The target is a NUDIX domain-containing protein from Glycomyces: MSASEPPRPRTPSDPSAQAPADAAPTGPGTAPPRHPRFDRIAVTGTAACALITDPGGRVLLVKPVSRDEWGFVGGWVDRGETPHEGCAREIKEEIGLDLQVGALLVLDWIPGGRVVADPLTFYVFDGGVVEHPDSIHLRENEIEDFGFFPPDRARERSGEFNRERVGLALEARRTGRTVYQPHRR

The starting binder is a nanobody: EVQLLESGGGEVQPGGSLRLSCAASGFTISNYYMSWYRQAPGKQREWVSVIYDDGSTYYAESVKGRFTISRDNAKNTLYLQMSSLRAEDTAVYYCVRLDVSDSDGEYRIQKYWGQGTLVTVKP

The predicted pose of the binder on its target:
Amino acid sequence: MSASEPPRPRTPSDPSAQAPADAAPTGPGTAPPRHPRFDRIAVTGTAACALITDPGGRVLLVKPVSRDEWGFVGGWVDRGETPHEGCAREIKEEIGLDLQVGALLVLDWIPGGRVVADPLTFYVFDGGVVEHPDSIHLRENEIEDFGFFPPDRARERSGEFNRERVGLALEARRTGRTVYQPHRR
Amino acid sequence: EVQLLESGGGEVQPGGSLRLSCAASGFTISNYYMSWYRQAPGKQREWVSVIYDDGSTYYAESVKGRFTISRDNAKNTLYLQMSSLRAEDTAVYYCVRLDVSDSDGEYRIQKYWGQGTLVTVKP
Repeated sequence: MSASEPPRPRTPSDPSAQAPADAAPTGPGTAPPRHPRFDRIAVTGTAACALITDPGGRVLLVKPVSRDEWGFVGGWVDRGETPHEGCAREIKEEIGLDLQVGALLVLDWIPGGRVVADPLTFYVFDGGVVEHPDSIHLRENEIEDFGFFPPDRARERSGEFNRERVGLALEARRTGRTVYQPHRR
Repeated sequence: EVQLLESGGGEVQPGGSLRLSCAASGFTISNYYMSWYRQAPGKQREWVSVIYDDGSTYYAESVKGRFTISRDNAKNTLYLQMSSLRAEDTAVYYCVRLDVSDSDGEYRIQKYWGQGTLVTVKP
């Protein structure tokens, strides 16, 4: 995580002091209280990443400064954005490209306790083909390296979850069929 | 041994011009992709411009039309001509050699950084 992360934007206090029944949520800190029934409803953290290749079909991986394993470009989806928007934002932040985020290739569900305490829903979108890999410019404080790897080498460099995602994402792009993968304990 | 020695930084008024130089030794500059990066106070390093081995040039949108990258192969020196300078151009500017590797079936870039030269555009 960048050492210079700003505080999350805060909106001014909601000018409505009325009970929340008639007030729509207007931003962070103004959402109505969560009904106690929602304490039982499953929640997941949301992350989004992209399958990006070069014209030869080699897979783009990045090496974060914070981990030993290589992975897809991507990250956490922020409140207020869709997974597509979060994916596009992370692509721009991490590798400096304005890529059009395409179809969902893999939806990966990871049980709680494997990565973070809560379960994760992990989206892998089609990020397309980068014709000019030398146009990539890394966010140097967060990403120390990148490369385009043949699929087998991309699997070898990837961590536990990404290893399967490489093959699944490539297959999904080829067939046009999204893959849902729920990991079990 | 590969060395990149930047010079030409300094203070300049808004609208002014500077030319940065990067003297390279230990390699032939025209055989490599050469680039300028910059880092403003409190910000991440950002790409500014690149000149490829074939001589083609590209620029970040924020500097396009104001900065010109070039090289003198006889002097083995990379240049960045900066004009119409603005306060937001204040940064340490780095000369960078980009080593592109594609020989092992993988595409990789390794960066070799100079020590940087400070450019200050006065308010």

The site spans target strand residues R58 and D145 to F149, helical residues including D134, R153 and R157, and a loop carrying H137 and E140. The binder's CDR3 lies along the strands, CDR2 meets target D134, and the framework touches the loop.

Numbering is sequential along each chain, and residues belong to the binder unless marked as the target's. All structures and binding changes here are computed predictions, not experimental observations.

## Mutant 1

Q: In CDR2, V50 has no stable target contact; in CDR3, G105 makes a backbone hydrogen bond with target R58. Say we engineer V50H+G105Q into the binder. Gain, loss, or no real change in binding?

A: A predicted gain, making this the current lead. The pose shifts: Q105 hydrogen-bonds to target R153, E106 loses its salt bridge to that arginine, and S103 takes over the bond to target R58. H50 finds no stable partner. The glutamine may help, but neither substitution is tested alone.

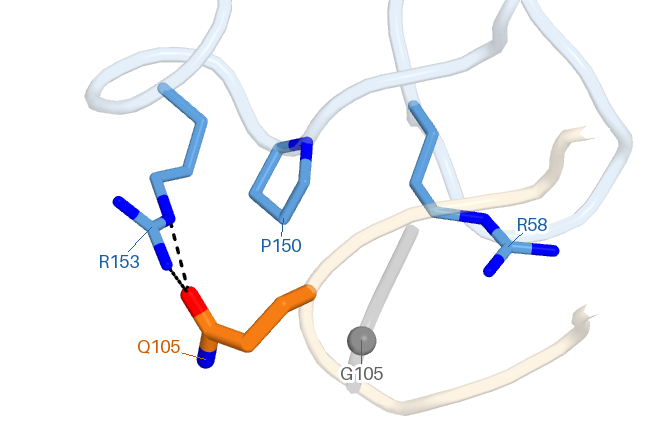
G105Q (old in gray, new in orange) with target R58, P150 and R153 in blue. Throughout, dashed lines are the polar contacts of just the one model drawn; only those that persist from model to model count as bonds in the text.

## Mutant 2

Q: Y52 in CDR2 rests against target D134 and hydrogen-bonds to it, while H50 is unengaged. How does H50F+Y52E look for binding?

A: Poor; predicted binding deteriorates, so the lead stays. F50 only grazes target D134, and E52 puts a negative charge beside that aspartate, probably repelling it.

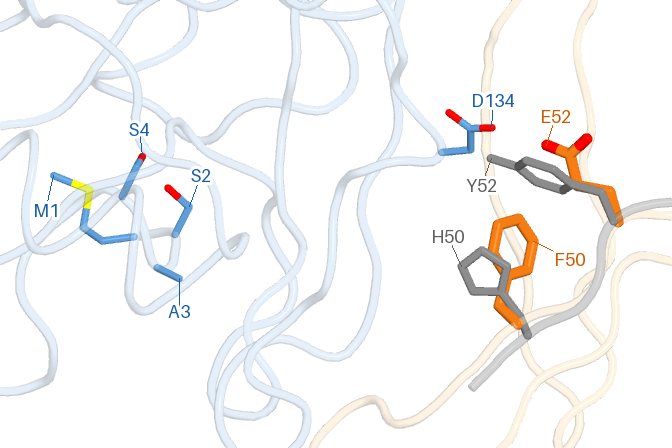
H50F+Y52E with target M1 to S4 and D134.

## Mutant 3

Q: Y33 in CDR1 brushes target D134, and Q105 hydrogen-bonds to target R153. Could you tell me whether Y33N+Q105W improves affinity?

A: No, predicted affinity drops sharply. The mutant cannot be placed reliably on the target, leaving no contacts to explain why.

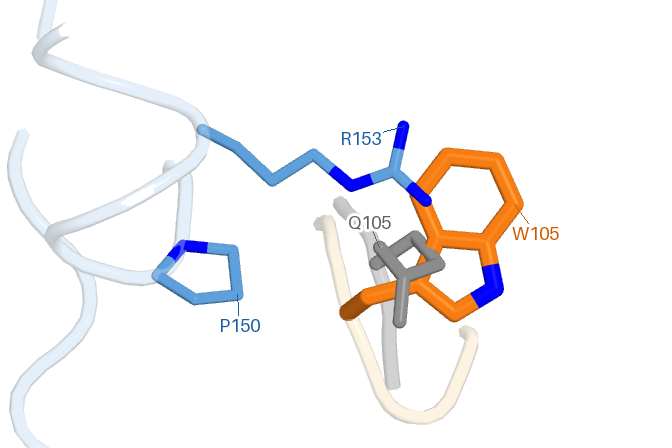
Q105W with target P150 and R153.

## Mutant 4

Q: Y33 lightly touches target D134, and S103 in CDR3 has a backbone hydrogen bond with target R58. What's Y33V+S103K likely to do to binding?

A: Likely diminish it greatly, with no dependable pose. Both mutants lacking Y33 fare badly, so its ring may help shape the binding surface, though each carries a second substitution.

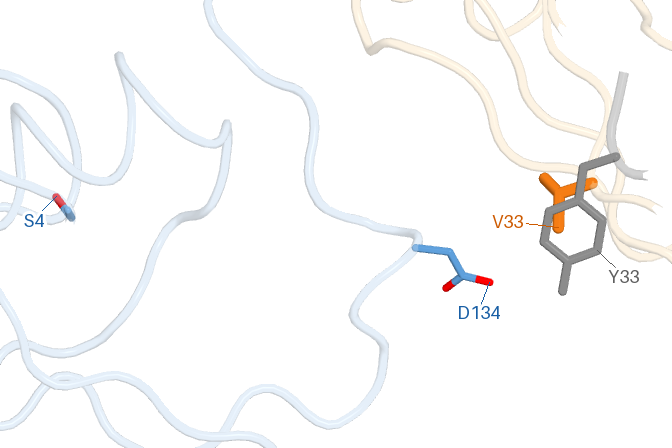
Y33V with target S4 and D134.

## Mutant 5

Q: Y58 in CDR2 has no lasting target contact, while S103 bonds with target R58. Say we introduce Y58F+S103T. Gain, loss, or no real change?

A: No real change is predicted, and the lead stays. F58 remains unengaged and T103 keeps the backbone hydrogen bond, as seems reasonable for such conservative substitutions.

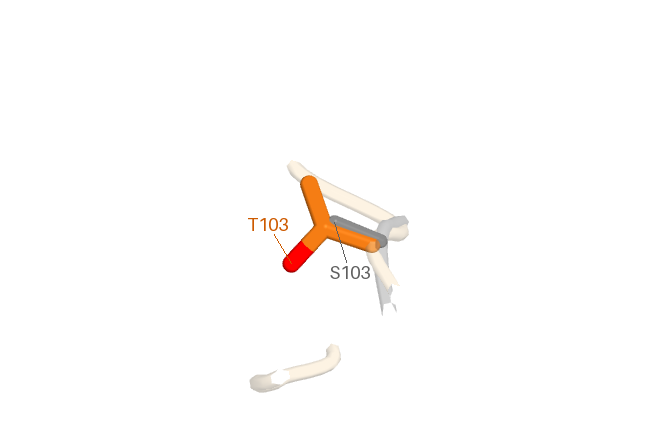
S103T, with no target residue near enough to draw.

## Mutant 6

Q: Y52 hydrogen-bonds to target D134, and K111 in CDR3 forms a salt bridge with target E140. How does Y52R+K111Y look for binding?

A: Very promising: predicted binding improves greatly, and this becomes the current lead. In a shifted pose, R52 forms a salt bridge with target D134, and H50 now hydrogen-bonds to the same aspartate. Y111 gives up the lysine's bridge and just skims target F146, while framework Q44 loses its packing against target N141. Together with mutant 2, this suggests that position 52 benefits from a charge opposite to the aspartate's.

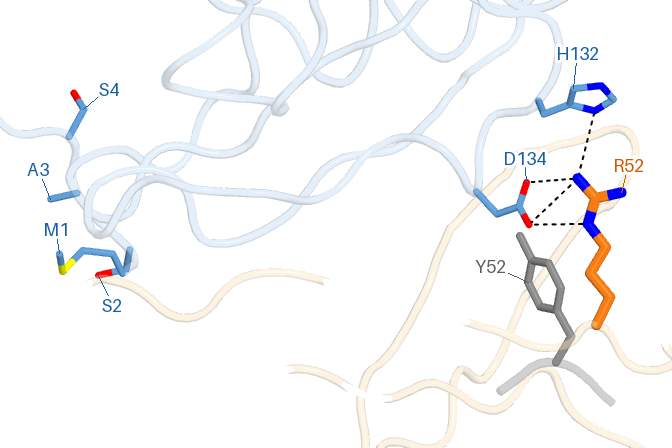
Y52R with target M1 to S4, H132 and D134.

## Mutant 7

Q: H50 presses against and hydrogen-bonds to target D134; Q105 now only grazes target F149, P150 and R153. Would you tell me whether H50V+Q105G, restoring both starting residues, improves affinity?

A: No, modelled affinity drops. V50 hardly reaches target D134, and its side chain cannot hydrogen-bond, a plausible cost. As the pose shifts, G105 replaces S103 and E106 in bonding to target R58, and Y107 loses its packing against target F146.

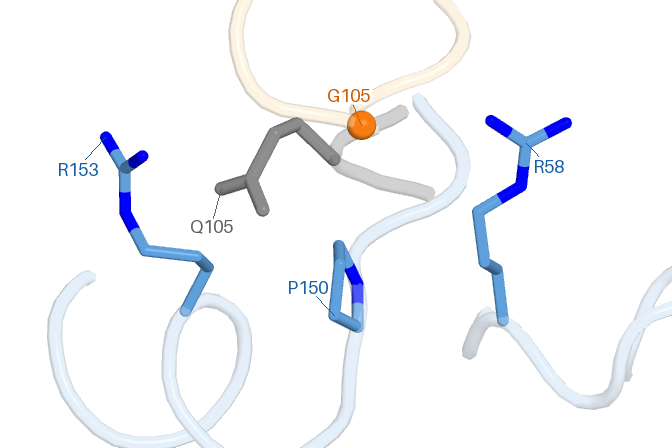
Q105G with target R58, P150 and R153.

## Mutant 8

Q: S103 has its backbone bond with target R58, and Q105 sits lightly by target F149, P150 and R153. What's S103D+Q105G likely to do to binding?

A: Likely weaken it severely. G105 bonds to target R58, but D103 and E106 do not, and H50 loses its hydrogen bond to target D134. New contacts from I109 and Y111 to target F146 apparently cannot compensate. The pair may rearrange CDR3 unfavorably.

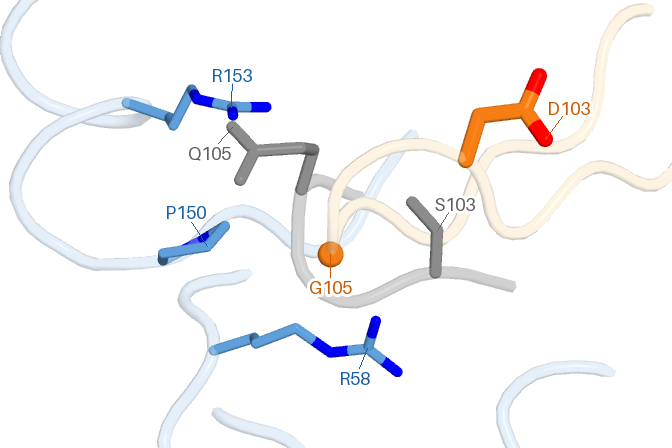
S103D+Q105G with target R58, P150 and R153.

## Mutant 9

Q: In CDR3, Y107 lies against target P133, F146 and F148, pairing backbones with the last. R108 rests on target W70 and F149 and forms a salt bridge with target D145, despite the nearby positive charge of target R157. Say we build Y107N+R108Y. Gain, loss, or no real change?

A: A large predicted loss, with no trustworthy pose. Removing both an aromatic ring from a hydrophobic patch and a charge pair probably undermines the interface's center.

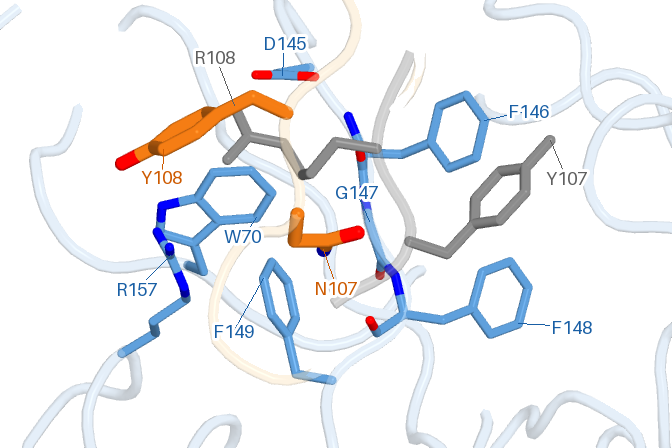
Y107N+R108Y overlaid on the lead's pose, with target W70, D145 to F149 and R157.

## Mutant 10

Q: R108 pairs with target D145, and its neighbor I109 leans on target F146. How does R108E+I109P look for binding?

A: Very poor; computed binding deteriorates steeply, and the pose is uncertain. Glutamate may repel target D145, while proline may distort the backbone beside the target strand.

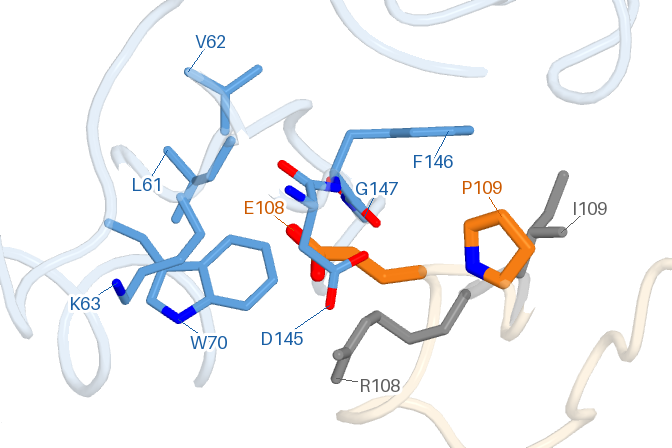
R108E+I109P overlaid on the lead's pose, with target residues including W70, D145 and F146.

## Mutant 11

Q: Q105 skims target F149, P150 and R153, while Q110, also in CDR3, has no steady partner. Can you tell me whether Q105G+Q110G improves affinity?

A: No, predicted affinity is about steady, and the lead stays. Backbone bonds to target R58 pass from S103 and E106 to G105, while D104 and E106 gain contacts with target R153, perhaps an even trade. This points toward H50V and S103D as the costlier substitutions in mutants 7 and 8, without isolating either.

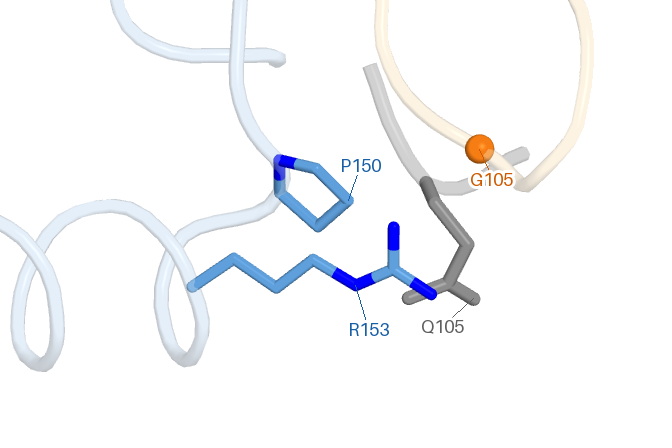
Q105G with target P150 and R153.

## Mutant 12

Q: Neither S101 nor Q110 in CDR3 touches the target consistently. What's S101R+Q110Y likely to do to binding?

A: Likely enhance it, and this becomes the current lead. The pose shifts, but neither new residue gains a stable partner, so the contacts do not explain the improvement.

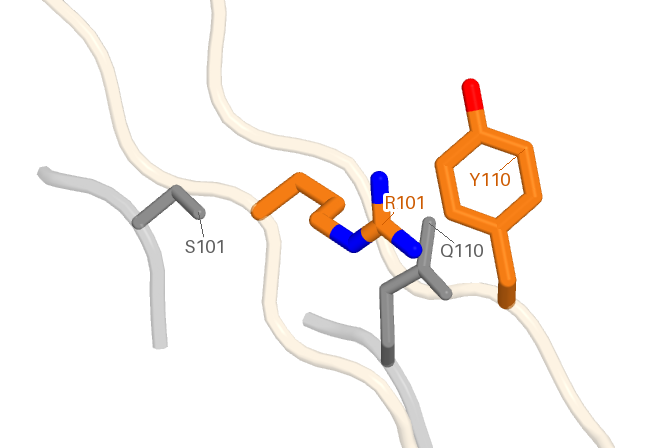
S101R+Q110Y, with no target residue near enough to draw.

## Mutant 13

Q: R52 has its salt bridge with target D134 and now also touches and hydrogen-bonds to target H132. Y112 in CDR3 brushes target A3. Say we make R52Q+Y112R. Gain, loss, or no real change?

A: A large predicted loss. Q52 manages a hydrogen bond to target D134, but the pose shifts and H50 and I109 lose their hold on that aspartate. R112 has no steady contact. Losing the charge at 52 is a plausible cause, though Y112R may contribute.

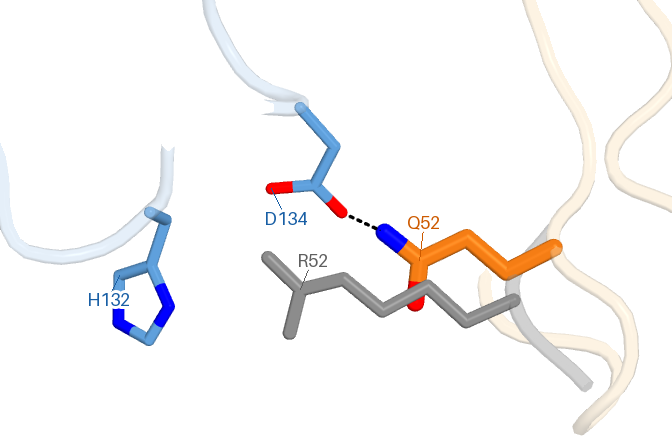
R52Q with target H132 and D134.

## Mutant 14

Q: R108 engages target W70, D145 and F149, while Y112 grazes target A3. How does R108P+Y112R look for binding?

A: Very poor; expected binding falls heavily, and no reliable pose emerges. Proline lacks arginine's reach and charge, which probably matters, although Y112R is shared with the previous mutant.

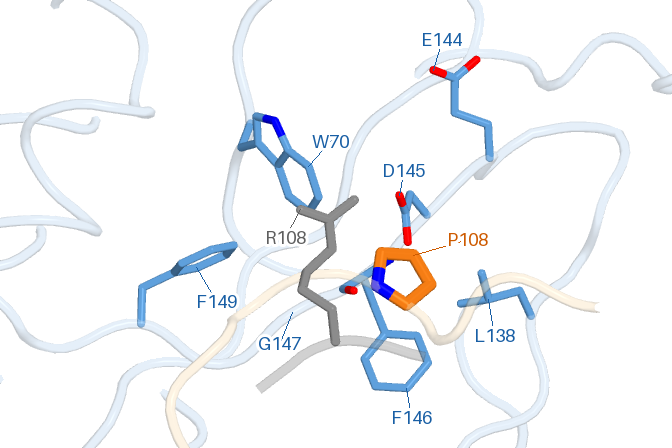
R108P overlaid on the lead's pose, with target residues including W70, D145 and F149.

## Mutant 15

Q: E106 in CDR3 has a backbone bond with target R58, lies against target F149 and forms a salt bridge with target R157. R108 pairs with target D145. Could you tell me whether E106D+R108D improves affinity?

A: No, predicted affinity plunges, with no convincing pose. The shorter D106 may fall short of target R157, and D108 would likely face a like charge in target D145.

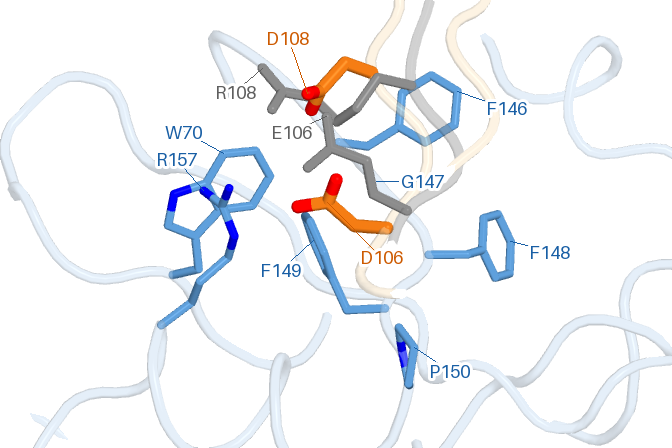
E106D+R108D overlaid on the lead's pose, with target W70, F146 to P150 and R157.

## What this target wants

The best design is mutant 12, which carries V50H+Y52R+S101R+G105Q+Q110Y+K111Y and is predicted to bind far better than the start, with a confidently modelled interface.

Its sequence is: EVQLLESGGGEVQPGGSLRLSCAASGFTISNYYMSWYRQAPGKQREWVSHIRDDGSTYYAESVKGRFTISRDNAKNTLYLQMSSLRAEDTAVYYCVRLDVRDSDQEYRIYYYWGQGTLVTVKP

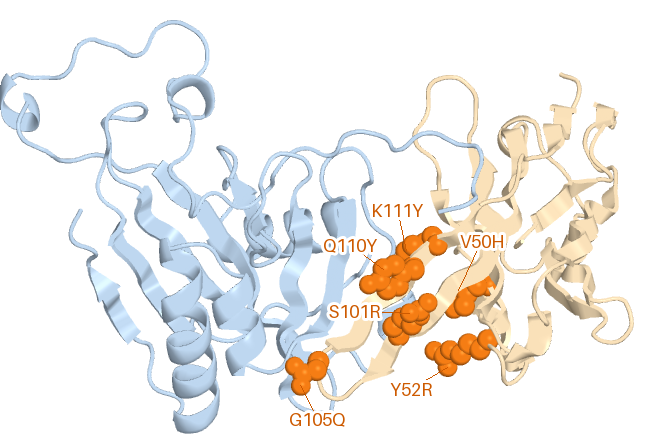
The final complex, with the target pale blue, the binder pale orange and substituted side chains as orange spheres.

Around target D134, the predictions favor positive charge and hydrogen bonding: arginine at 52 and histidine at 50, with Y33 and I109 packed alongside.

Along the target strands, they favor keeping the original CDR3 core. Acidic E106 meets target R157, aromatic Y107 covers target P133 and F148, long, positive R108 spans target W70 and F149 and pairs with target D145, and hydrophobic I109 rests on target F146. D102 and a small hydroxyl-bearing residue at 103 engage target R58, while Q105 bonds to target R153, though glycine can be tolerated there. Framework Q44, R45 and W47 meet target N141, E140 and H137, respectively. R101 and Y110 are favored together for reasons that remain unclear.

Since every substitution comes in a pair, individual blame is an inference. Still, the predictions argue against an acid or loss of the positive charge at 52, a nonpolar residue at 50, a charge at 103, replacing Y33 or Y112, and disturbing positions 106 to 109, especially R108.